Engineer: The target is a DUF3088 domain-containing protein from the PVC group, possibly just one domain of it: MAARDQLFLLPPLFPDPRAGLGPYHCPECLQVEGLLAAFPFLRDRVEVRYVDFPRPRADVVALIGTENQSCPVLVFAGEPPAGFAAAGRAPSGRSFASGYAAIAAAFAAAHGTSLPHP

The starting design is an antibody Fv: VH: QVQLVQSGAEVKKPGSSVKVSCKASGYTLTRYGMHWVRQAPGQGLEWIGWIFLAMDQAEYNEKFKGKATITADESTNTAYMELSSLRSEDTAVYYCARFHLLTEDTYWGQGTLVTVSS VL: DIQMTQSPSTLSASVGDRVTITCRSSQSLIDDDDDELLEWYQQKPGKAPKLLIYKASNLKSGVPARFSGSGSGTEFTLTISSLQPDDFATYYCFQLFYYPGTFGQGTKVEVK

Backbone model:
């Protein structure tokens, strides 16, 4: 099977050793979960991966380096989709979309989903 | 007023174990992380690990896995750290702490001296 | 593990001196909100560490204004503008942005 784009999310609940009080959720990760719920076929098109909150987020770092390990992040298997201009570029040469807005735009361009309402 | 009060000094023989307590007052420890830090005589500070009781989750510095076990008891508002198979190198002051790196809300226990000698 | 390297290890100074301690992190400590997650602690013999500065440059309430901190993601300084008798102590930088949390090796500020 062809390699799929990889979507990295934080778990729905996590403690934050830096913050004391908890637990927390990542608002942007929940927004992306909302897209997966609205467009269930996305789970067949992208590999959804959960990483623990603390850094280093090893599986993300292995693909796009320590500078780009914020979640949510979509790491493209190849080139970014046509019509998607906001891709980041890692030192490894991999392209990625960081944050909900960029990921939503990438999904719309690659998979025909929806855009964030302005 | 937040306070962390630790159990008293311990003198132990090699091969035995010790359980240090840290009683929290002024807040309920369940939804805050509790950290443990050690300081060998004349040496610097080392982070051992932490517990987040609300999710029954404890995490350790790899150096202390198998040596330290961190637990907490919600009913007594007390955290514990047990050190097993004690060696002379385990002689140190052990601190509990509640960290918050985003604000000034950081609290330390008074420390517990554990001495391991034959 | 994130290496936290302090310089110098020991510093001899007199009351009134300007003291500068540096801490170097092997990785950037800048989070997604552009906060630099570096803390400075003061410790005196037989006492728990005392928080001086959080987020690299924010002075904890009750800490004298002669203490200040600055940072650049990987390079951090603690400055005491005019050293006082109460400031002879050991100082540690600390990060918990990355697991495991790590302290610098410490800087002992001694009377000259």
């Amino acid at each position: 099977m062809a390699a799929r784009d990889q979507l990295f999310l934080l778990p729905p609940l996590f403690p934050d050793p830096r913050a004391g009080l908890g637990p927390y959720h990542c608002p942007e990760c929940l927004q992306v979960e909302g897209l997966l719920a609205a467009f269930p076929f996305l789970r067949d098109r992208v590999e959804v991966r959960y990483v623990d909150f603390p850094r280093p987020r090893a599986d993300v770092v292995a693909l796009i380096g320590t500078e780009n390990q914020s979640c949510p992040v979509l790491v493209f298997a190849g080139e970014p989709p046509a019509g998607f201009a906001a891709a980041g570029r890692a030192p490894s040469g991999r392209s990625f979309a960081s944050g909900y807005a960029a990921i939503a735009a990438a999904f719309a361009a690659a998979h025909g989903t929806s855009l964030p309402h302005p | 007023q937040v306070q962390l009060v630790q159990s008293g000094a311990e003198v132990k023989k090699p091969g035995s174990s010790v359980k240090v307590s840290c009683k929290a007052s002024g807040y309920t420890l369940t939804r805050y992380g509790m950290h443990w830090v050690r300081q060998a005589p004349g040496q610097g500070l080392e982070w051992i690990g932490w517990i987040f009781l609300a999710m029954d989750q404890a995490e350790y510095n790899e150096k202390f896995k198998g040596k330290a076990t961190i637990t907490a008891d919600e009913s007594t508002n007390t955290a514990y750290m047990e050190l097993s198979s004690l060696r002379s190198e385990d002689t140190a002051v052990y601190y509990c702490a509640r960290f918050h790196l985003l604000t000034e809300d950081t609290y330390w226990g008074q420390g517990t001296l554990v001495t391991v000698s034959s | 593990d994130i290496q936290m390297t302090q310089s110098p290890s020991t510093l001899s100074a007199s009351v009134g001196d300007r003291v500068t301690i540096t801490c170097r992190s092997s990785q950037s400590l800048i989070d997604d909100d552009d906060d630099e997650l570096l803390e400075w602690y003061q410790q005196k013999p037989g006492k728990a560490p005392k928080l001086l500065i959080y987020k690299a440059s924010n002075l904890k309430s009750g800490v004298p204004a002669r203490f200040s901190g600055s940072g650049s993601g990987t390079e951090f300084t603690l400055t005491i503008s005019s050293l006082q008798p109460d400031d002879f102590a050991t100082y540690y930088c600390f990060q918990l942005f990355y697991y495991p949390g790590t302290f610098g090796q410490g800087t002992k500020v001694e009377v000259k």

How does it sit on the target?

Analyst: All structures and outcomes here are computed, and none is measured. Numbering runs sequentially along each chain, with no antibody scheme.

The binder sits on loops. Its heavy chain covers the target from L13 to P23, with heavy-chain W50, F52, M55 and Q57 gathered around target P15. The light chain meets target P17 and R18 and reaches a second patch, where light-chain D32, F97, Y98 and Y99 surround target R55.

Engineer: The first round pairs heavy-chain F99E with light-chain L96P. Does the binder hold on any differently?

Analyst: Yes, its predicted hold weakens, so the starting design stays. Heavy-chain 99 only grazes the target as either residue. Light-chain L96 rests against target P17, whereas the proline meets target R18. Heavy-chain M55 picks up target P23, but heavy-chain R31 loses its backbone-to-backbone hydrogen bond with target G22, and heavy-chain W50 leaves target D16. Either the new charge or the rigid proline could be unsettling the fit.

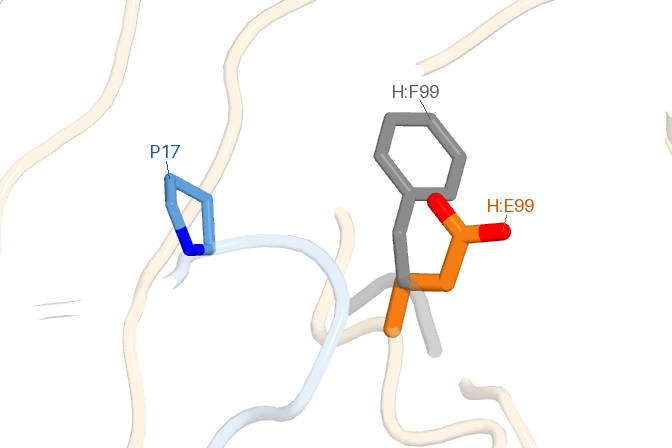
Heavy-chain F99E beside target P17, with the old side chain gray, the new one orange and the target blue. Only one of the repeated predictions is pictured each time, with dashes for its possible hydrogen bonds; some don't hold up in repeat predictions, and the text doesn't count them.

Engineer: Say whether heavy-chain Q57Y raises binding.

Analyst: In the prediction it does, and the replacement is carried forward. Both side chains lie against target P15, and heavy-chain M55 now also reaches target P23. Aromatic rings stack well on proline, so tyrosine probably makes more of the same contact than a flexible glutamine can.

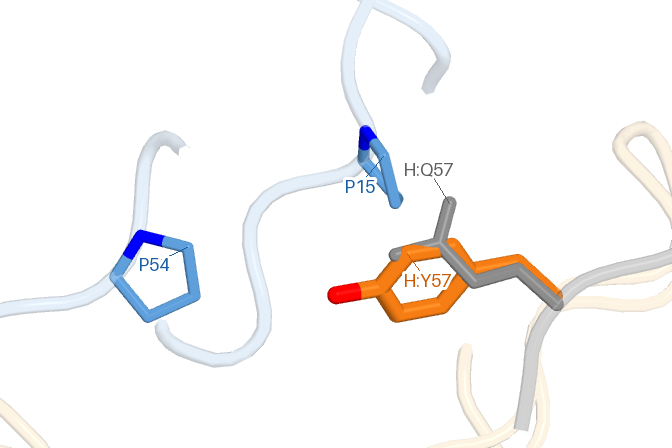
Heavy-chain Q57Y with target P15 and P54.

Engineer: Tell me whether heavy-chain W50F with light-chain Y98L affects binding.

Analyst: It seems to: predicted binding weakens sharply, and neither is kept. Heavy-chain W50 spans target P15, D16 and P17, while phenylalanine covers only P17. Light-chain Y98 lies against target R55, P56 and Q69 and hydrogen-bonds to Q69, while leucine retains only R55.

The binder also shifts. Heavy-chain F52 gains contact with target P17, G20 and L21, but heavy-chain R31 loses its hydrogen bonds to target G22, and heavy-chain Y32 leaves target L21. Shrinking both aromatics probably removes support on both patches, though their shares can't be separated.

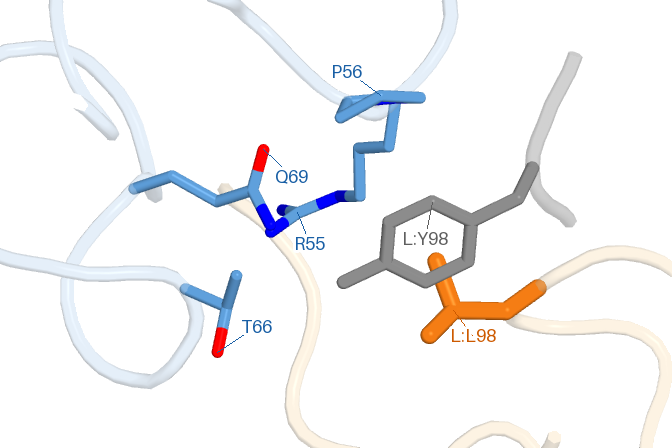
Light-chain Y98L with target R55, P56, T66 and Q69.

Engineer: Which direction does affinity move with light-chain D32E/Y98R?

Analyst: Steeply downward in the prediction, so the pair is dropped. Beforehand, light-chain D32 forms a salt bridge with target R55 and a hydrogen bond to target S70, while light-chain Y98 engages target R55, P56 and Q69. The variant can't be placed reliably, so its contacts are unknown. An arginine near target R55 could be repelled, but that is only an inference.

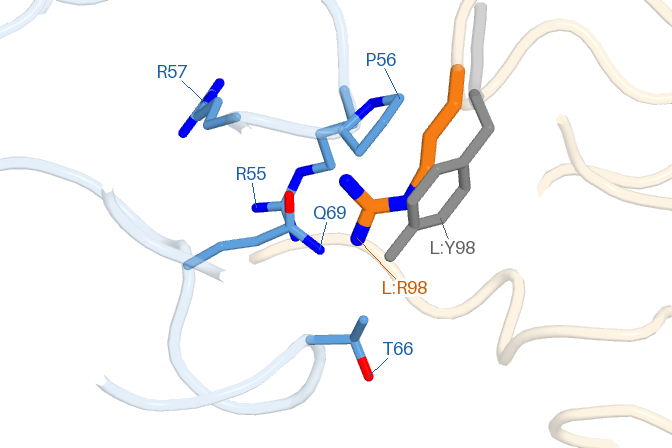
Light-chain Y98R laid onto the earlier design's pose, with target R55, P56, R57, T66 and Q69.

Engineer: After light-chain Y99R, does binding go down?

Analyst: No, it is predicted to stay about level, and the tyrosine remains. Both residues touch target P54 and form a backbone-to-backbone hydrogen bond with target R55. That bond needs no particular side chain, which may explain the tolerance.

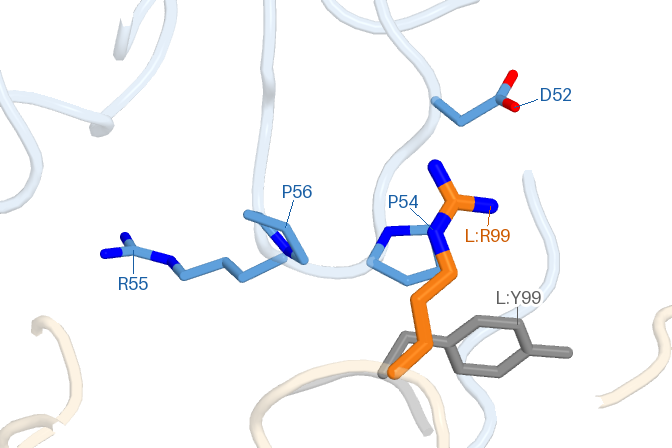
Light-chain Y99R with target D52, P54, R55 and P56.

Engineer: How does light-chain L96G compare with the best design so far?

Analyst: Its computed affinity falls short, so leucine stays. Leucine presses against the ring of target P17, whereas glycine has no side chain and merely brushes target R18. The lost nonpolar contact is the likely cost, perhaps along with a floppier loop.

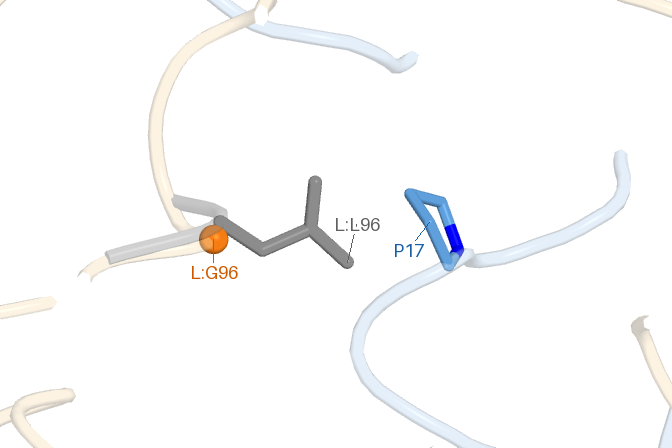
Light-chain L96G with target P17.

Engineer: If we swap in heavy-chain H100D, does the binder hold on any differently?

Analyst: Yes, it is predicted to hold on better, and this becomes the best design so far. Going into this round, the histidine contacts target A19 and G20 and hydrogen-bonds to the G20 backbone. Aspartate keeps the packing without that bond, and heavy-chain L102 gains contact with target A19. The smaller residue may let the loop settle differently, but the contacts don't fully explain the gain.

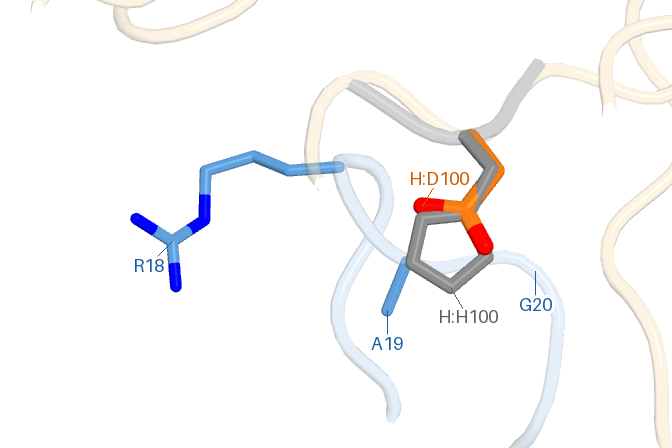
Heavy-chain H100D with target R18, A19 and G20.

Engineer: Say whether heavy-chain L101F/L102I raises binding.

Analyst: It does, as modelled, and both are carried forward. Heavy-chain F101 keeps the leucine's backbone hydrogen bond with target R18 and adds packing against that arginine, whose flat charged group suits an aromatic ring. Heavy-chain 102 touches target A19 before and after.

Nearby, heavy-chain F99 and D100 gain hydrogen bonds to the backbone of target G20, and target R18 trades its salt bridge with light-chain D31 for one with light-chain E39. The target loop seems to seat more snugly, though neither replacement can be credited alone.

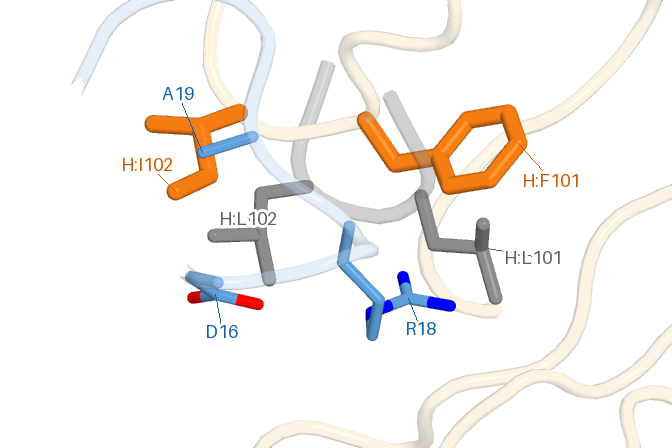
Heavy-chain L101F/L102I with target D16, R18 and A19.

Engineer: Tell me whether light-chain Y99T affects binding.

Analyst: It doesn't appear to in the prediction, so tyrosine stays. Threonine gives up the tyrosine's contact with target P17 but keeps target P54 and the backbone bond to target R55. As with arginine, the main chain seems to matter more here than the ring.

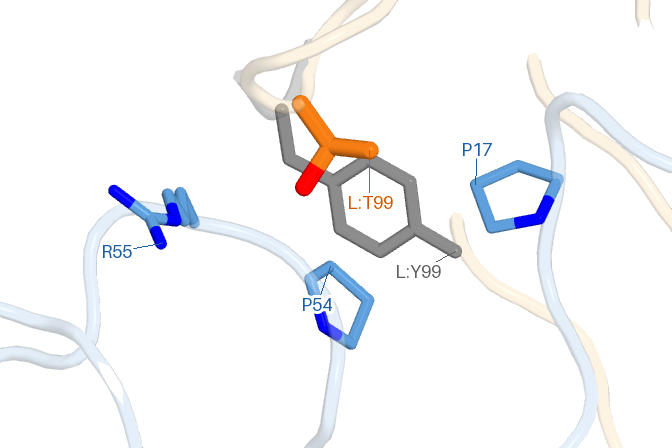
Light-chain Y99T with target P17, P54 and R55.

Engineer: Which way does affinity move with heavy-chain R31L plus light-chain Y98E?

Analyst: Far downward, by the prediction, and both are discarded. Heavy-chain R31 hydrogen-bonds to the backbone of target G22, while leucine only skims target G20 to G22. Glutamate at light-chain 98 still lies against target R55 and P56 but lacks the tyrosine's hydrogen bond to target Q69. Either loss could matter, and a negative charge beside target R55 doesn't rescue the pair.

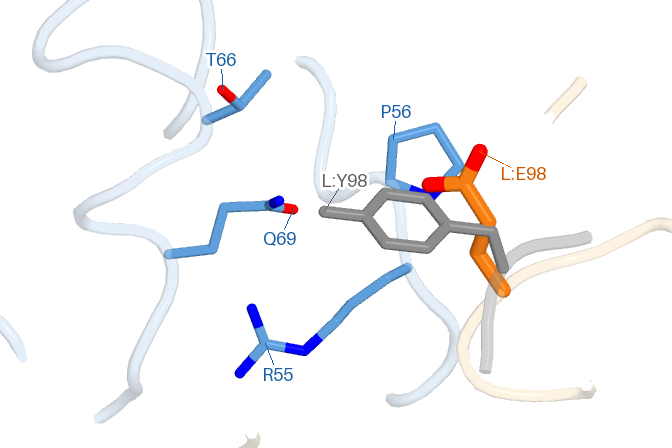
Light-chain Y98E with target R55, P56, T66 and Q69.

Engineer: After heavy-chain W50F/F101W, does binding go down?

Analyst: Yes, predicted binding goes down, and the best design so far stands. Phenylalanine at heavy-chain 50 keeps target P15 and P17 but misses D16. Tryptophan at heavy-chain 101 preserves the packing and backbone bond with target R18, yet neighbouring heavy-chain D100 loses its hydrogen bond to target G20. Less reach at one site or extra bulk at the other could be responsible.

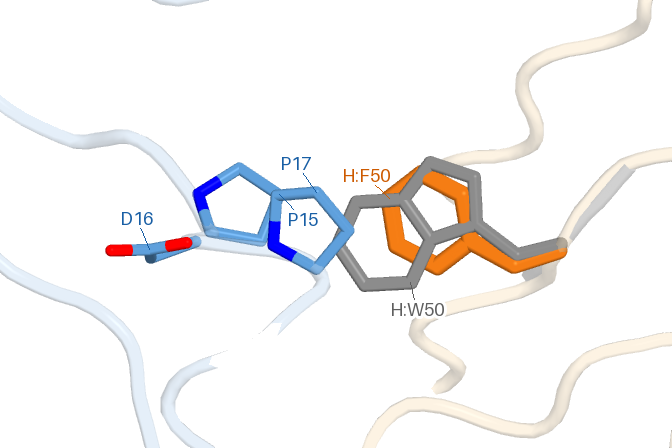
Heavy-chain W50F with target P15, D16 and P17.

Engineer: How does light-chain L96I/F97K compare with the best design so far?

Analyst: It falls short in expected affinity and isn't adopted. Isoleucine touches target P17 and R18 just as leucine does. Lysine, like the phenylalanine, lies against target R55, but it brings a positive charge close to that arginine. Repulsion is a plausible cause, although an effect of the isoleucine's shape can't be excluded.

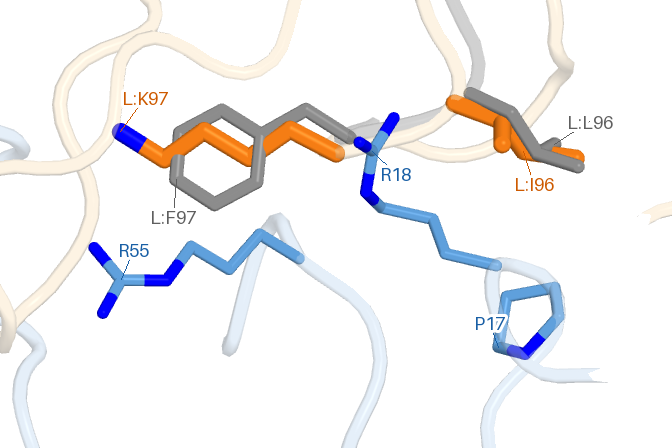
Light-chain L96I/F97K with target P17, R18 and R55.

Engineer: If we swap in light-chain Y98R alone, does the hold change?

Analyst: Yes, the predicted hold is far weaker, so tyrosine is retained. Arginine still contacts target R55 and P56, but the hydrogen bond to target Q69 is gone. This round shows that changing light-chain 98 is enough for a large loss. Like charges may contribute, but the leucine and glutamate variants also fare badly in their pairs, so the common thread seems to be the missing ring and its hydroxyl.

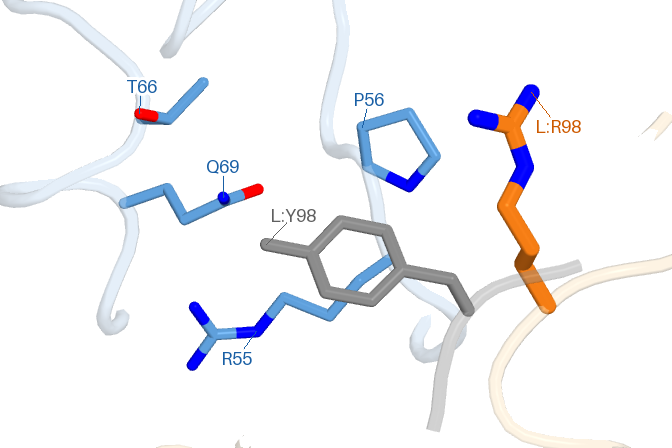
Light-chain Y98R with target R55, P56, T66 and Q69.

Engineer: Say whether heavy-chain F99M/I102F raises binding.

Analyst: It doesn't; it lowers predicted binding, and the pair is set aside. Methionine loses the backbone hydrogen bond that heavy-chain F99 makes with target G20 and hardly meets the loop. Phenylalanine at heavy-chain 102 keeps target A19 and adds target R18, but that arginine's salt bridge with light-chain E39 disappears. The added packing may not repay the lost polar bonds, and neither replacement is isolated.

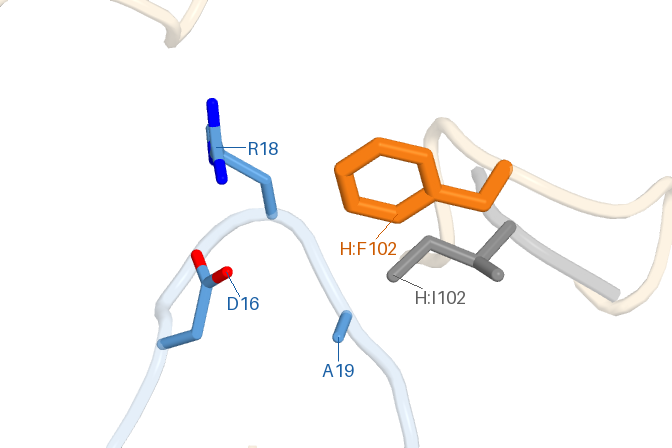
Heavy-chain I102F with target D16, R18 and A19.

Engineer: Which design comes out best overall?

Analyst: The one carrying heavy-chain Q57Y/H100D/L101F/L102I, with the light chain unchanged. It is predicted to bind far better than the start, and its interface is modelled with confidence. Its sequence is: VH: QVQLVQSGAEVKKPGSSVKVSCKASGYTLTRYGMHWVRQAPGQGLEWIGWIFLAMDYAEYNEKFKGKATITADESTNTAYMELSSLRSEDTAVYYCARFDFITEDTYWGQGTLVTVSS VL: DIQMTQSPSTLSASVGDRVTITCRSSQSLIDDDDDELLEWYQQKPGKAPKLLIYKASNLKSGVPARFSGSGSGTEFTLTISSLQPDDFATYYCFQLFYYPGTFGQGTKVEVK

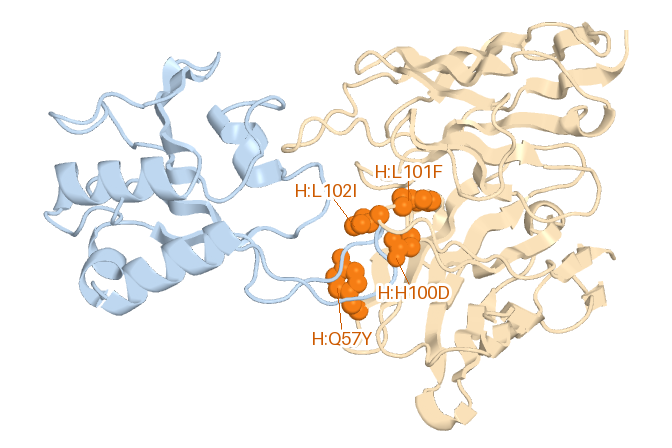
The whole final complex, with the target pale blue, the binder pale orange and the side chains that differ from the start as orange spheres.

Engineer: What does this target want from a binder?

Analyst: Around target P15 and P17, the predictions favor aromatic and nonpolar surfaces: tyrosine at heavy-chain 57, leucine at light-chain 96 and probably tryptophan at heavy-chain 50. Along target R18 to G20, they favor aspartate at heavy-chain 100 and the heavy-chain F101 and I102 pair, with light-chain E39 meeting the arginine's charge. Heavy-chain R31 and F99 bond to the backbone of the target's glycines and look worth keeping, though that evidence comes from paired replacements.

On the second patch, the strongest preference is for tyrosine at light-chain 98, lying against target R55 and P56 and bonding to target Q69. Light-chain D32 and F97 give target R55 an acidic partner and an aromatic one, while light-chain 99 accepts tyrosine, arginine or threonine with its backbone bond intact. The predictions argue against stripping the side chain from light-chain 96, against smaller residues at heavy-chain 50 and light-chain 98 together, and against positive charge at light-chain 98 and probably 97.